Biochemist: A lone proline, set among acidic residues in a loop between helices, marks our site on the HPr-rel-A system PqqD family protein from Burkholderiales.

The target is: MQYAFNSSRFALRGWIGHGGVVYDDADSALYEVSESAFQLLSLLKDRVNHSPDQSGQTTAQTAAHLAGLLIGETPEDTDIALVSSVLDDLRTMGVVTCRSA

The starting antibody Fv is: VH: QVQLVQSGAEVKKPGSSVKVSCKASGYNFEGRTLSWVRQAPGQGLEYLGYIATLVGFTNYNDKFKGRVTITADKSTSTAYMELSSLRSEDTAVYYCARLRRAPGDDNKAVWGQGTMVTVSS VL: DVVMTQSPLSLPVTLGQPASISCRSSQSLVDSKGDNMLYWFQQRPGQSPRRLIYKASNRESGVPDRFSGSGSGTDFTLKISRVEAEDVGVYYCMQRLHTPPTFGQGTKLEIK

Backbone model:
Amino acid sequence: MQYAFNSSRFALRGWIGHGGVVYDDADSALYEVSESAFQLLSLLKDRVNHSPDQSGQTTAQTAAHLAGLLIGETPEDTDIALVSSVLDDLRTMGVVTCRSA
Amino acid sequence: QVQLVQSGAEVKKPGSSVKVSCKASGYNFEGRTLSWVRQAPGQGLEYLGYIATLVGFTNYNDKFKGRVTITADKSTSTAYMELSSLRSEDTAVYYCARLRRAPGDDNKAVWGQGTMVTVSS
Amino acid sequence: DVVMTQSPLSLPVTLGQPASISCRSSQSLVDSKGDNMLYWFQQRPGQSPRRLIYKASNRESGVPDRFSGSGSGTDFTLKISRVEAEDVGVYYCMQRLHTPPTFGQGTKLEIK
């Protein structure tokens, strides 16, 4: 499962450690996100610069890869499970999209 | 040598909060996680959560959901654990510990000296 | 939560004799890489815990070779080949495969 930030509808604002919001361009609304969600979204947004495509969309990433980036060391199964859980909540909101790897 | 040095003992009233510090030295603080574990008097060990100090990513034991906050200050190599809405059953020694192993690094587990937090009415 | 059950809870031992502590988990501790996410700690009176064994059978640096860990899946054992006076304390197993990490109740080792 690979995840990407839905940059066509949402914009991310905030600073790591200070929290963040997601702006829904379709609804003109702001939603506060957890620190964990904000940090995952920040990583997904920053990954656009590593593998940009013609559309400018964010590069899809696995939960395991994202967990490794967050903790700075080899992730354990519990880290991957936690990251997957947060990503699935964001997917339910439409903030994150996913596809099969 | 790798060291974790914690703040001193605290006596608290029920309903208040406590914030315990854990200052790390002798290793790359940003490259490793730090865990928090507690031990009530005469009891076993109970895991609270960890922080990945690189970006401040945290994972908490659901038992403490909403009451525990773990943070880190990279400029001082110090982690903090804050427990709110204290109850008498929160009376315990609180430890920080580096428990994970990383490739190509010193991987010996290191524990702080512990911080006694007493909650009494 | 995964329940970690230690046996015995109290272990009086004569100096120089072997000691064995059992730890059983309510779920398998084998992770996706095939590692057993089971850890052993020693807590001497008045001190912080100290890790003895990581991933079921690997001795931590600086831990005497009289300590050994074995087992897989749900059943694990810590052995001390010859108990010394400095081994007095409480021994805990811990799992770190299932959230939250959980500890056994502890085994108090005493010299007879």

Structural biologist: Structures and binding effects here are all computed, not measured. Antibody residues carry HC or LC for heavy or light chain, numbered sequentially along each; unprefixed residues are the target's. The site combines hydrophobic Leu70, Ile71 and Leu82 with acidic Glu73, Glu76, Asp77 and Asp79.

Biochemist: Does LC Thr99Trp loosen the antibody's hold?

Structural biologist: No, the predicted hold is firmer. Both side chains only graze Thr78 from CDR-L3, but elsewhere HC Arg32 gains a salt bridge to Glu73, HC Thr33 adds a hydrogen bond to it, and HC Leu54 meets Gly72. The benefit may therefore be indirect. This mutant becomes the working design.

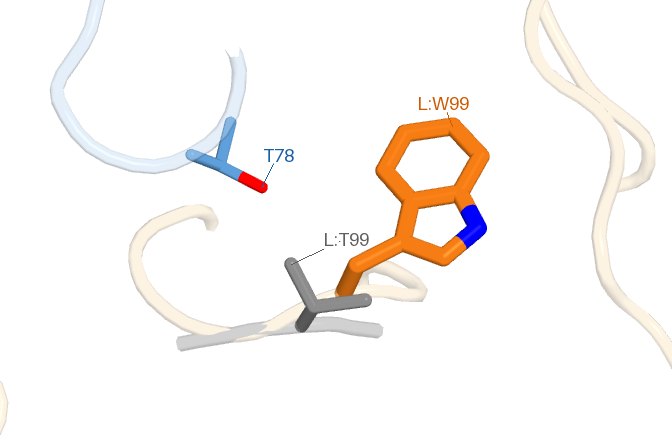
LC Thr99Trp beside Thr78, with the old side chain gray, the new one orange and the target blue. Each close-up shows one of several predicted models, with close polar atoms joined by dashes; the text goes by what most predictions agree on, which may be fewer bonds.

Biochemist: Would you expect HC Leu54Tyr to destabilise the complex?

Structural biologist: No, predicted stability stays about the same. Either residue rests against Gly72 from CDR-H2, and the aromatic ring finds no additional partner. Leucine stays.

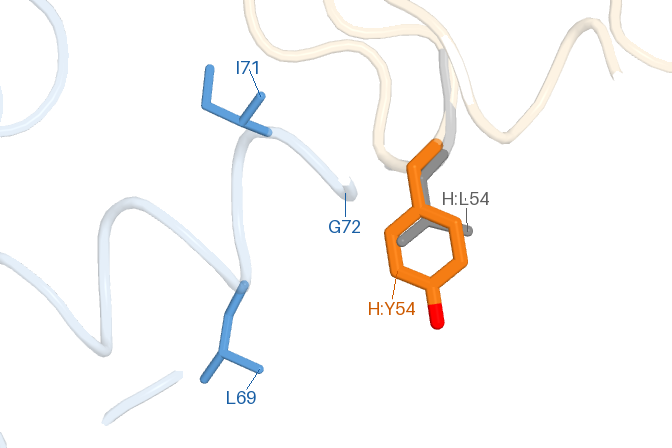
HC Leu54Tyr with Leu69, Ile71 and Gly72.

Biochemist: Would HC Ala102Ser + HC Lys108Arg be preferred over the working design?

Structural biologist: No, neither design is predicted to bind better. In CDR-H3, serine turns a marginal contact with Glu73 into a hydrogen bond, while HC 108 has no lasting contact either way. An exposed hydrogen bond may merely replace one to water. Neither change is kept.

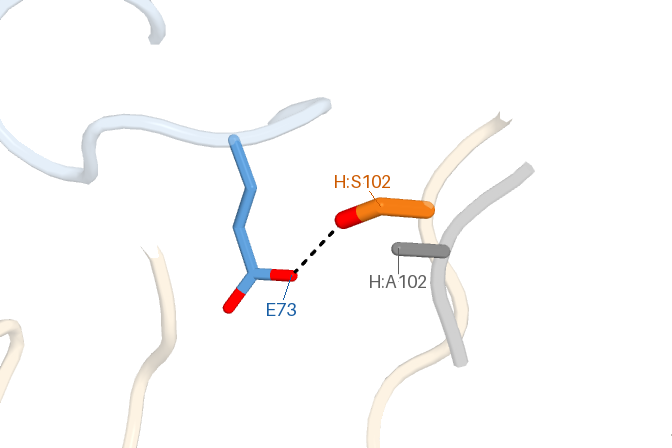
HC Ala102Ser beside Glu73.

Biochemist: How does HC Arg100Tyr + LC Ser32His affect the favourability of binding?

Structural biologist: It drops sharply in the prediction. HC Arg100 lies against Glu73 and Glu76 and forms a salt bridge with Asp79, while LC Ser32 hydrogen-bonds to Asp77. The mutant cannot be placed reliably, so its contacts are unknown. Losing a positive charge amid these acids is plausibly costly, but the histidine could contribute.

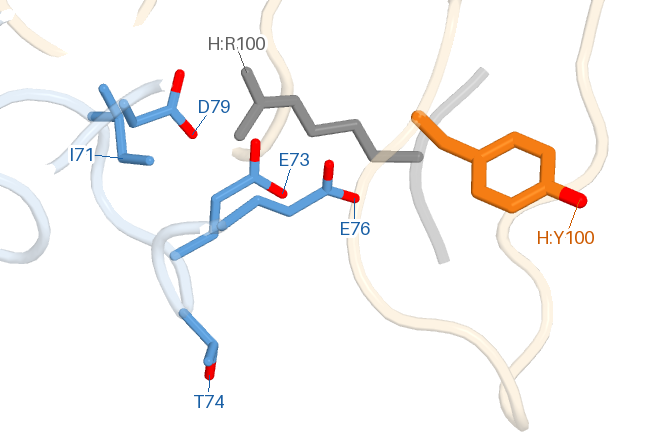
HC Arg100Tyr with Glu73, Glu76 and Asp79.

Biochemist: What happens to predicted affinity with HC Arg100Tyr + LC Trp99Leu?

Structural biologist: It falls steeply, and the binding geometry is again uncertain. The arginine's salt bridge is given up, along with the tryptophan near Thr78. Two poor mutants sharing HC Arg100Tyr cast suspicion on that change, though neither isolates it. Both are set aside.

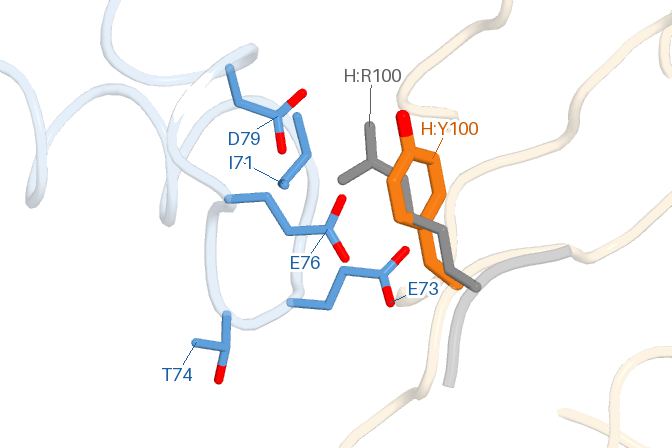
HC Arg100Tyr amid Ile71, Glu73, Thr74, Glu76 and Asp79.

Biochemist: Does HC Val55Thr + HC Gly56Asn reduce the hold on the target?

Structural biologist: No, the modelled hold strengthens. HC Thr55 keeps valine's packing against Leu70, hydrogen-bonds to that residue's backbone, and makes a backbone hydrogen bond to Gln39. HC 56 only brushes Gln39 before and after. HC Thr33 gains packing against Glu73, while HC Leu54 leaves Gly72. Threonine's hydroxyl on a valine-like shape may explain the gain, but the changes come together, and both are carried forward.

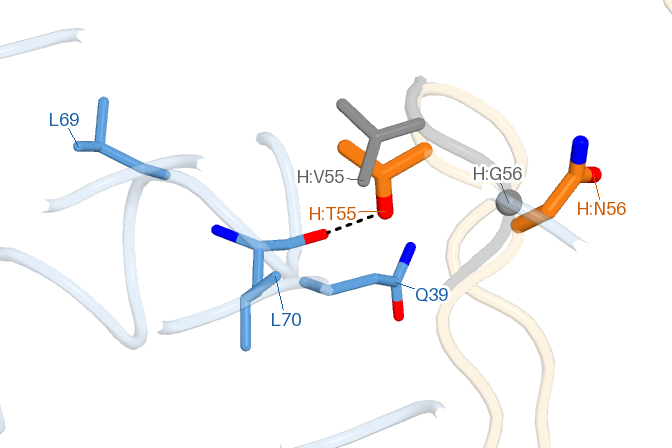
HC Val55Thr + HC Gly56Asn with Gln39, Leu69 and Leu70.

Biochemist: Should HC Phe57Val + LC Arg96Tyr destabilise the complex?

Structural biologist: Yes, it is predicted to be less stable. HC Phe57 spans Ser36, Leu70, Ile71 and Leu82, whereas valine reaches only Leu70. LC Tyr96 touches Glu76 but cannot replace arginine's salt bridge to it. Either the lost hydrophobic coverage or the lost charge pair could matter, and the working design stands.

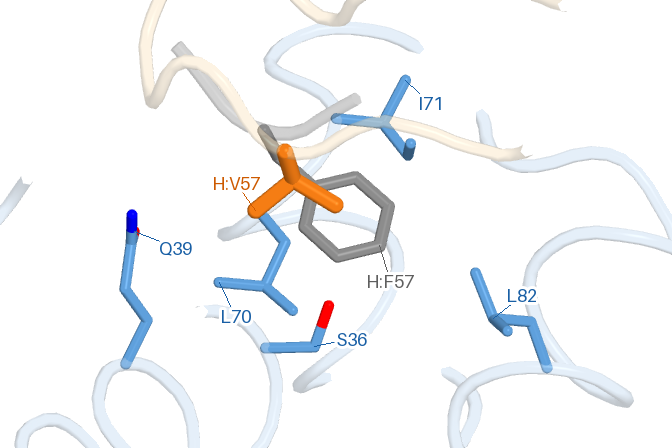
HC Phe57Val with Ser36, Leu70, Ile71 and Leu82.

Biochemist: Would HC Arg32Asn + HC Arg100Lys engage the target better?

Structural biologist: No, the working design is predicted to bind better. The salt bridges from HC Arg32 to Glu73 and HC Arg100 to Asp79 disappear, and both replacements scarcely reach Glu73. HC Thr33 and HC Tyr50 lose packing too, although HC Leu54 regains Gly72. Lysine keeps the charge, so arginine's reach and broad guanidinium group may count at HC 100.

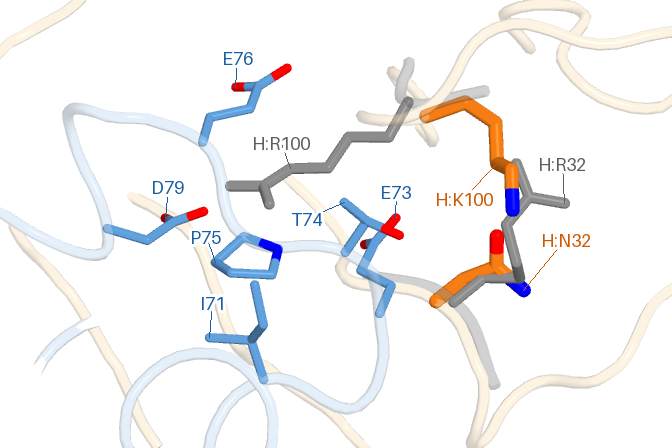
HC Arg32Asn + HC Arg100Lys with Glu73, Glu76 and Asp79.

Biochemist: How does binding favourability respond to HC Thr33Tyr?

Structural biologist: Computed favourability goes far down. This CDR-H1 threonine holds Glu73 through packing and backbone and side-chain hydrogen bonds. Tyrosine contacts Ile71, Glu73 and Asp79, bonding to Asp79 instead. Meanwhile HC Arg32 loses its salt bridge, HC Arg100 its Glu73 packing and HC Tyr50 its Ile71 packing. The ring seems to crowd its neighbours, so threonine stays.

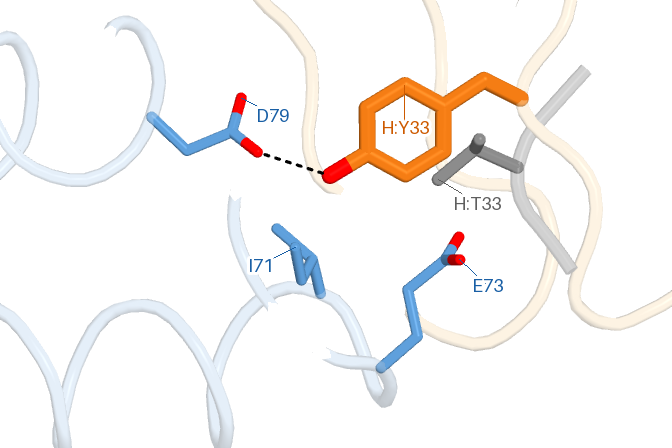
HC Thr33Tyr with Ile71, Glu73 and Asp79.

Biochemist: Describe the predicted affinity after LC Asp31Tyr + LC Leu97Phe.

Structural biologist: Predicted affinity falls a long way. LC Asp31 sits near the like-charged Asp77, which LC Leu97 leans against. Removing that repulsion might seem helpful, but two aromatic rings may be too bulky here. With no dependable placement for the mutant, that remains a guess. Neither change is kept.

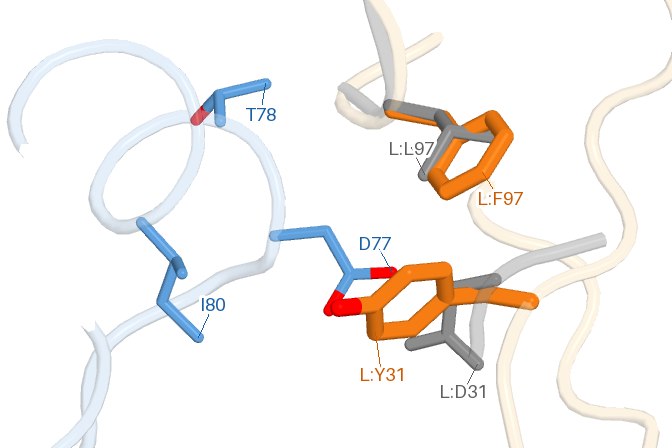
LC Asp31Tyr + LC Leu97Phe laid onto the earlier design's pose, with Asp77, Thr78 and Ile80.

Biochemist: Does HC Arg101Asp + LC Leu97Ala weaken the hold?

Structural biologist: No, the predicted hold tightens, and both changes join the working design. HC 101 only skims Glu73 with either charge, while LC Ala97 trades leucine's Asp77 packing for a faint touch on Thr78. These contacts don't explain the improvement.

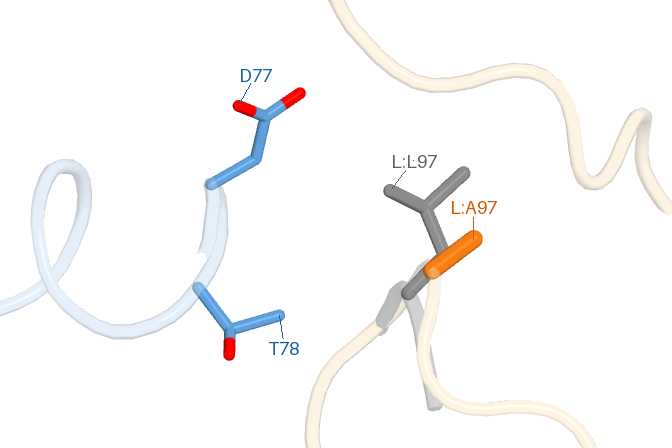
LC Leu97Ala beside Asp77 and Thr78.

Biochemist: Would HC Ala102Ser alone destabilise this complex?

Structural biologist: No, expected stability is essentially unchanged. Neither alanine nor serine now keeps contact with the target, so the earlier hydrogen bond to Glu73 appears to depend on context. Alanine remains.

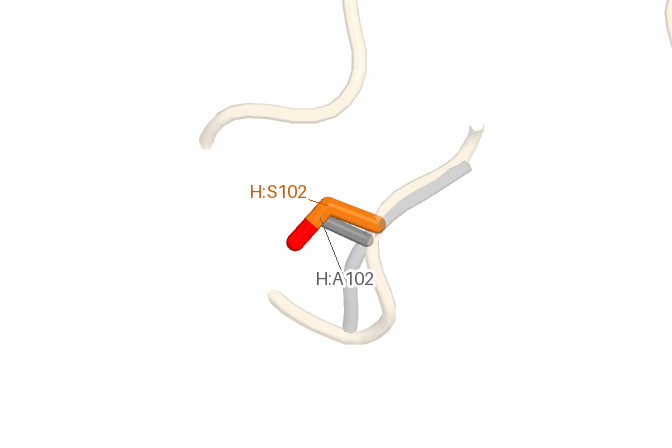
HC Ala102Ser, with no target residue close enough to draw.

Biochemist: Is LC Met37Phe + LC Arg96Tyr preferable to the working design?

Structural biologist: No, the working design has the better predicted binding and is retained. Phenylalanine lies against Glu76 as methionine does, but tyrosine again replaces a salt bridge with simple packing, and HC Arg100 loses its packing against Glu76. Both mutants containing LC Arg96Tyr fare worse, which suggests, without isolating it, that Glu76 favours a positive partner.

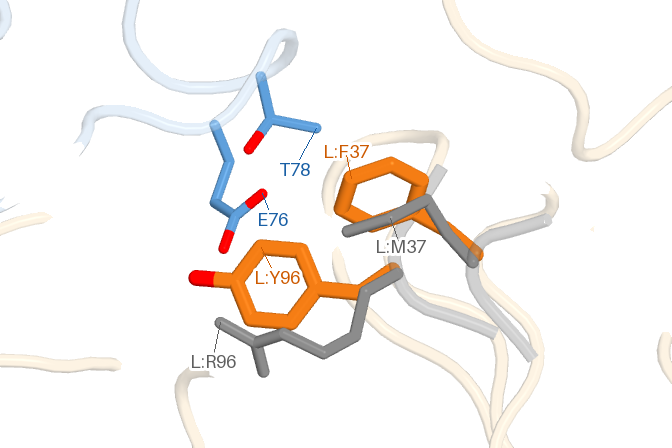
LC Met37Phe + LC Arg96Tyr with Glu76 and Thr78.

Biochemist: What does HC Asn56Leu + HC Asp105Glu do to binding favourability?

Structural biologist: It is about the same in the prediction. HC 56 goes from no persistent contact to grazing Gln39, and HC 105 engages nothing consistently with either acid. Both seem peripheral, and neither change is adopted.

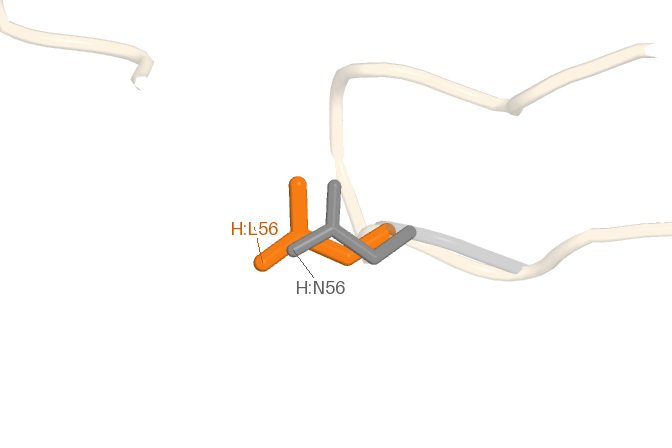
HC Asn56Leu, with no target residue near enough to show.

Biochemist: Where does predicted affinity go with HC Tyr50Gln + LC Asp31Ile?

Structural biologist: It falls. HC Tyr50 packs against Ile71 and hydrogen-bonds to Asp79; glutamine meets Leu82 instead. Isoleucine replaces the repulsion at Asp77 with packing. The antibody also shifts, gaining contacts that include an HC Arg100 salt bridge to Glu76, but losing the hydrogen bonds from HC Thr33 to Glu73 and HC Thr55 to Gln39. The losses apparently outweigh the gains, so the pair is dropped.

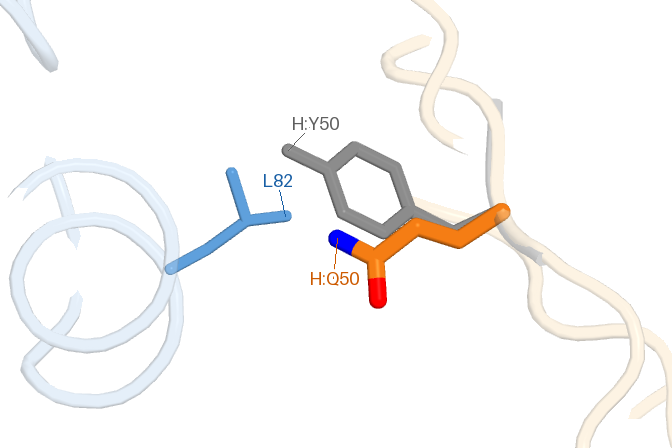
HC Tyr50Gln beside Leu82, with the old binder laid onto the new pose.

Biochemist: Does HC Thr33Arg + HC Ala52Met lessen the hold?

Structural biologist: Yes, the predicted hold is greatly reduced. Arginine forms salt bridges with Glu76 and Asp79 but abandons threonine's bonds to Glu73. Methionine keeps alanine's contact with Ile71, while HC Tyr50 and HC Phe57 lose theirs. HC Arg100 also leaves Glu73, and HC Asp101 comes near the like-charged Glu76. Complementary charge seems unable to offset the added bulk, and neither change stays.

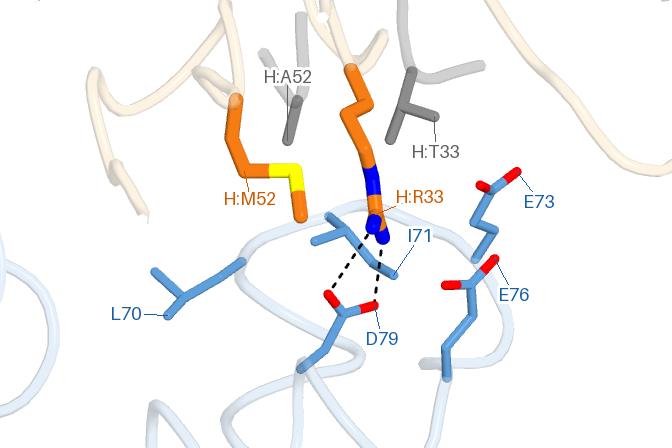
HC Thr33Arg + HC Ala52Met with Ile71, Glu73, Glu76 and Asp79.

Biochemist: Do you expect HC Ala52Gln to destabilise the complex?

Structural biologist: Yes, predicted stability is much lower. Glutamine keeps the Ile71 packing and adds a hydrogen bond to its backbone, while HC Phe57 reaches Val83 and HC Arg100 pairs with Glu76. However, Glu73 loses its salt bridge with HC Arg32 and its hydrogen bonds with HC Thr33. Alanine probably leaves room for that network, and it stays.

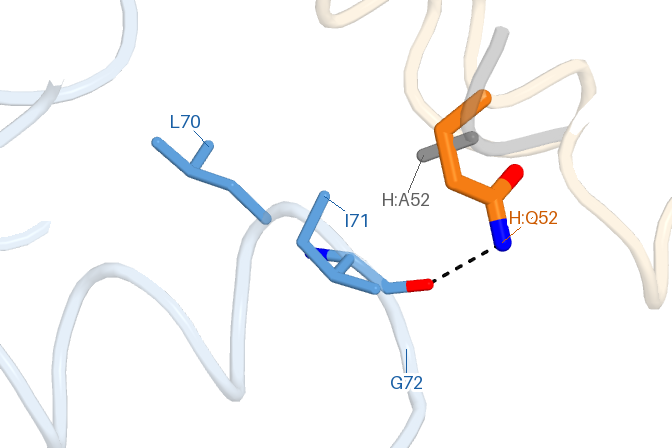
HC Ala52Gln with Leu70, Ile71 and Gly72.

Biochemist: Would LC Met37Lys be preferred for engaging the target?

Structural biologist: No, predicted binding is about equal. This CDR-L1 position exchanges packing against Glu76 for a salt bridge. The cost of desolvating lysine may cancel the attraction, especially as LC Arg96 already pairs with that acid. Methionine is retained.

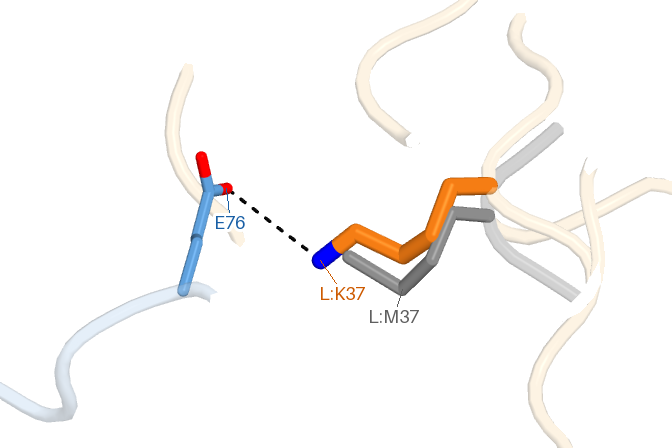
LC Met37Lys beside Glu76.

Biochemist: Which design is best overall?

Structural biologist: The one carrying HC Val55Thr + HC Gly56Asn + HC Arg101Asp + LC Leu97Ala + LC Thr99Trp. Its predicted binding is far better than the start's, and its interface is modelled with confidence.

Its sequence is: VH: QVQLVQSGAEVKKPGSSVKVSCKASGYNFEGRTLSWVRQAPGQGLEYLGYIATLTNFTNYNDKFKGRVTITADKSTSTAYMELSSLRSEDTAVYYCARLRDAPGDDNKAVWGQGTMVTVSS VL: DVVMTQSPLSLPVTLGQPASISCRSSQSLVDSKGDNMLYWFQQRPGQSPRRLIYKASNRESGVPDRFSGSGSGTDFTLKISRVEAEDVGVYYCMQRAHWPPTFGQGTKLEIK

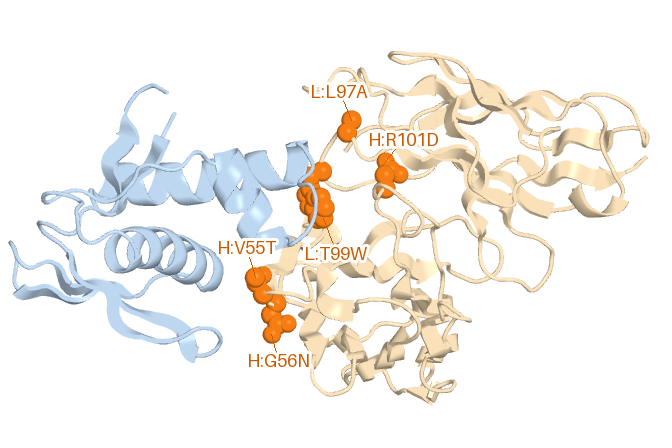
The final complex, with the target pale blue, the binder pale orange and side chains that differ from the start as orange spheres.

Biochemist: So what does this target want from a binder?

Structural biologist: The predictions favour well-placed partners for its acids: HC Arg32 and a compact HC Thr33 for Glu73, HC Arg100 and HC Tyr50 for Asp79, LC Arg96 for Glu76, and LC Ser32 for Asp77. Over the hydrophobic patch, they favour an aromatic HC Phe57, a small HC Ala52, and HC Thr55, which both packs and hydrogen-bonds. Tryptophan suits LC 99, beside Thr78. Many of these preferences rest on paired changes, so their individual weights are uncertain.

The predictions argue against enlarging HC 33 or HC 52, replacing the salt-bridging arginines, or putting aromatic rings at both LC 31 and LC 97. An extra hydrogen bond or salt bridge need not improve predicted binding, and the mutants that gain one while giving up the bonds to Glu73 all fare worse.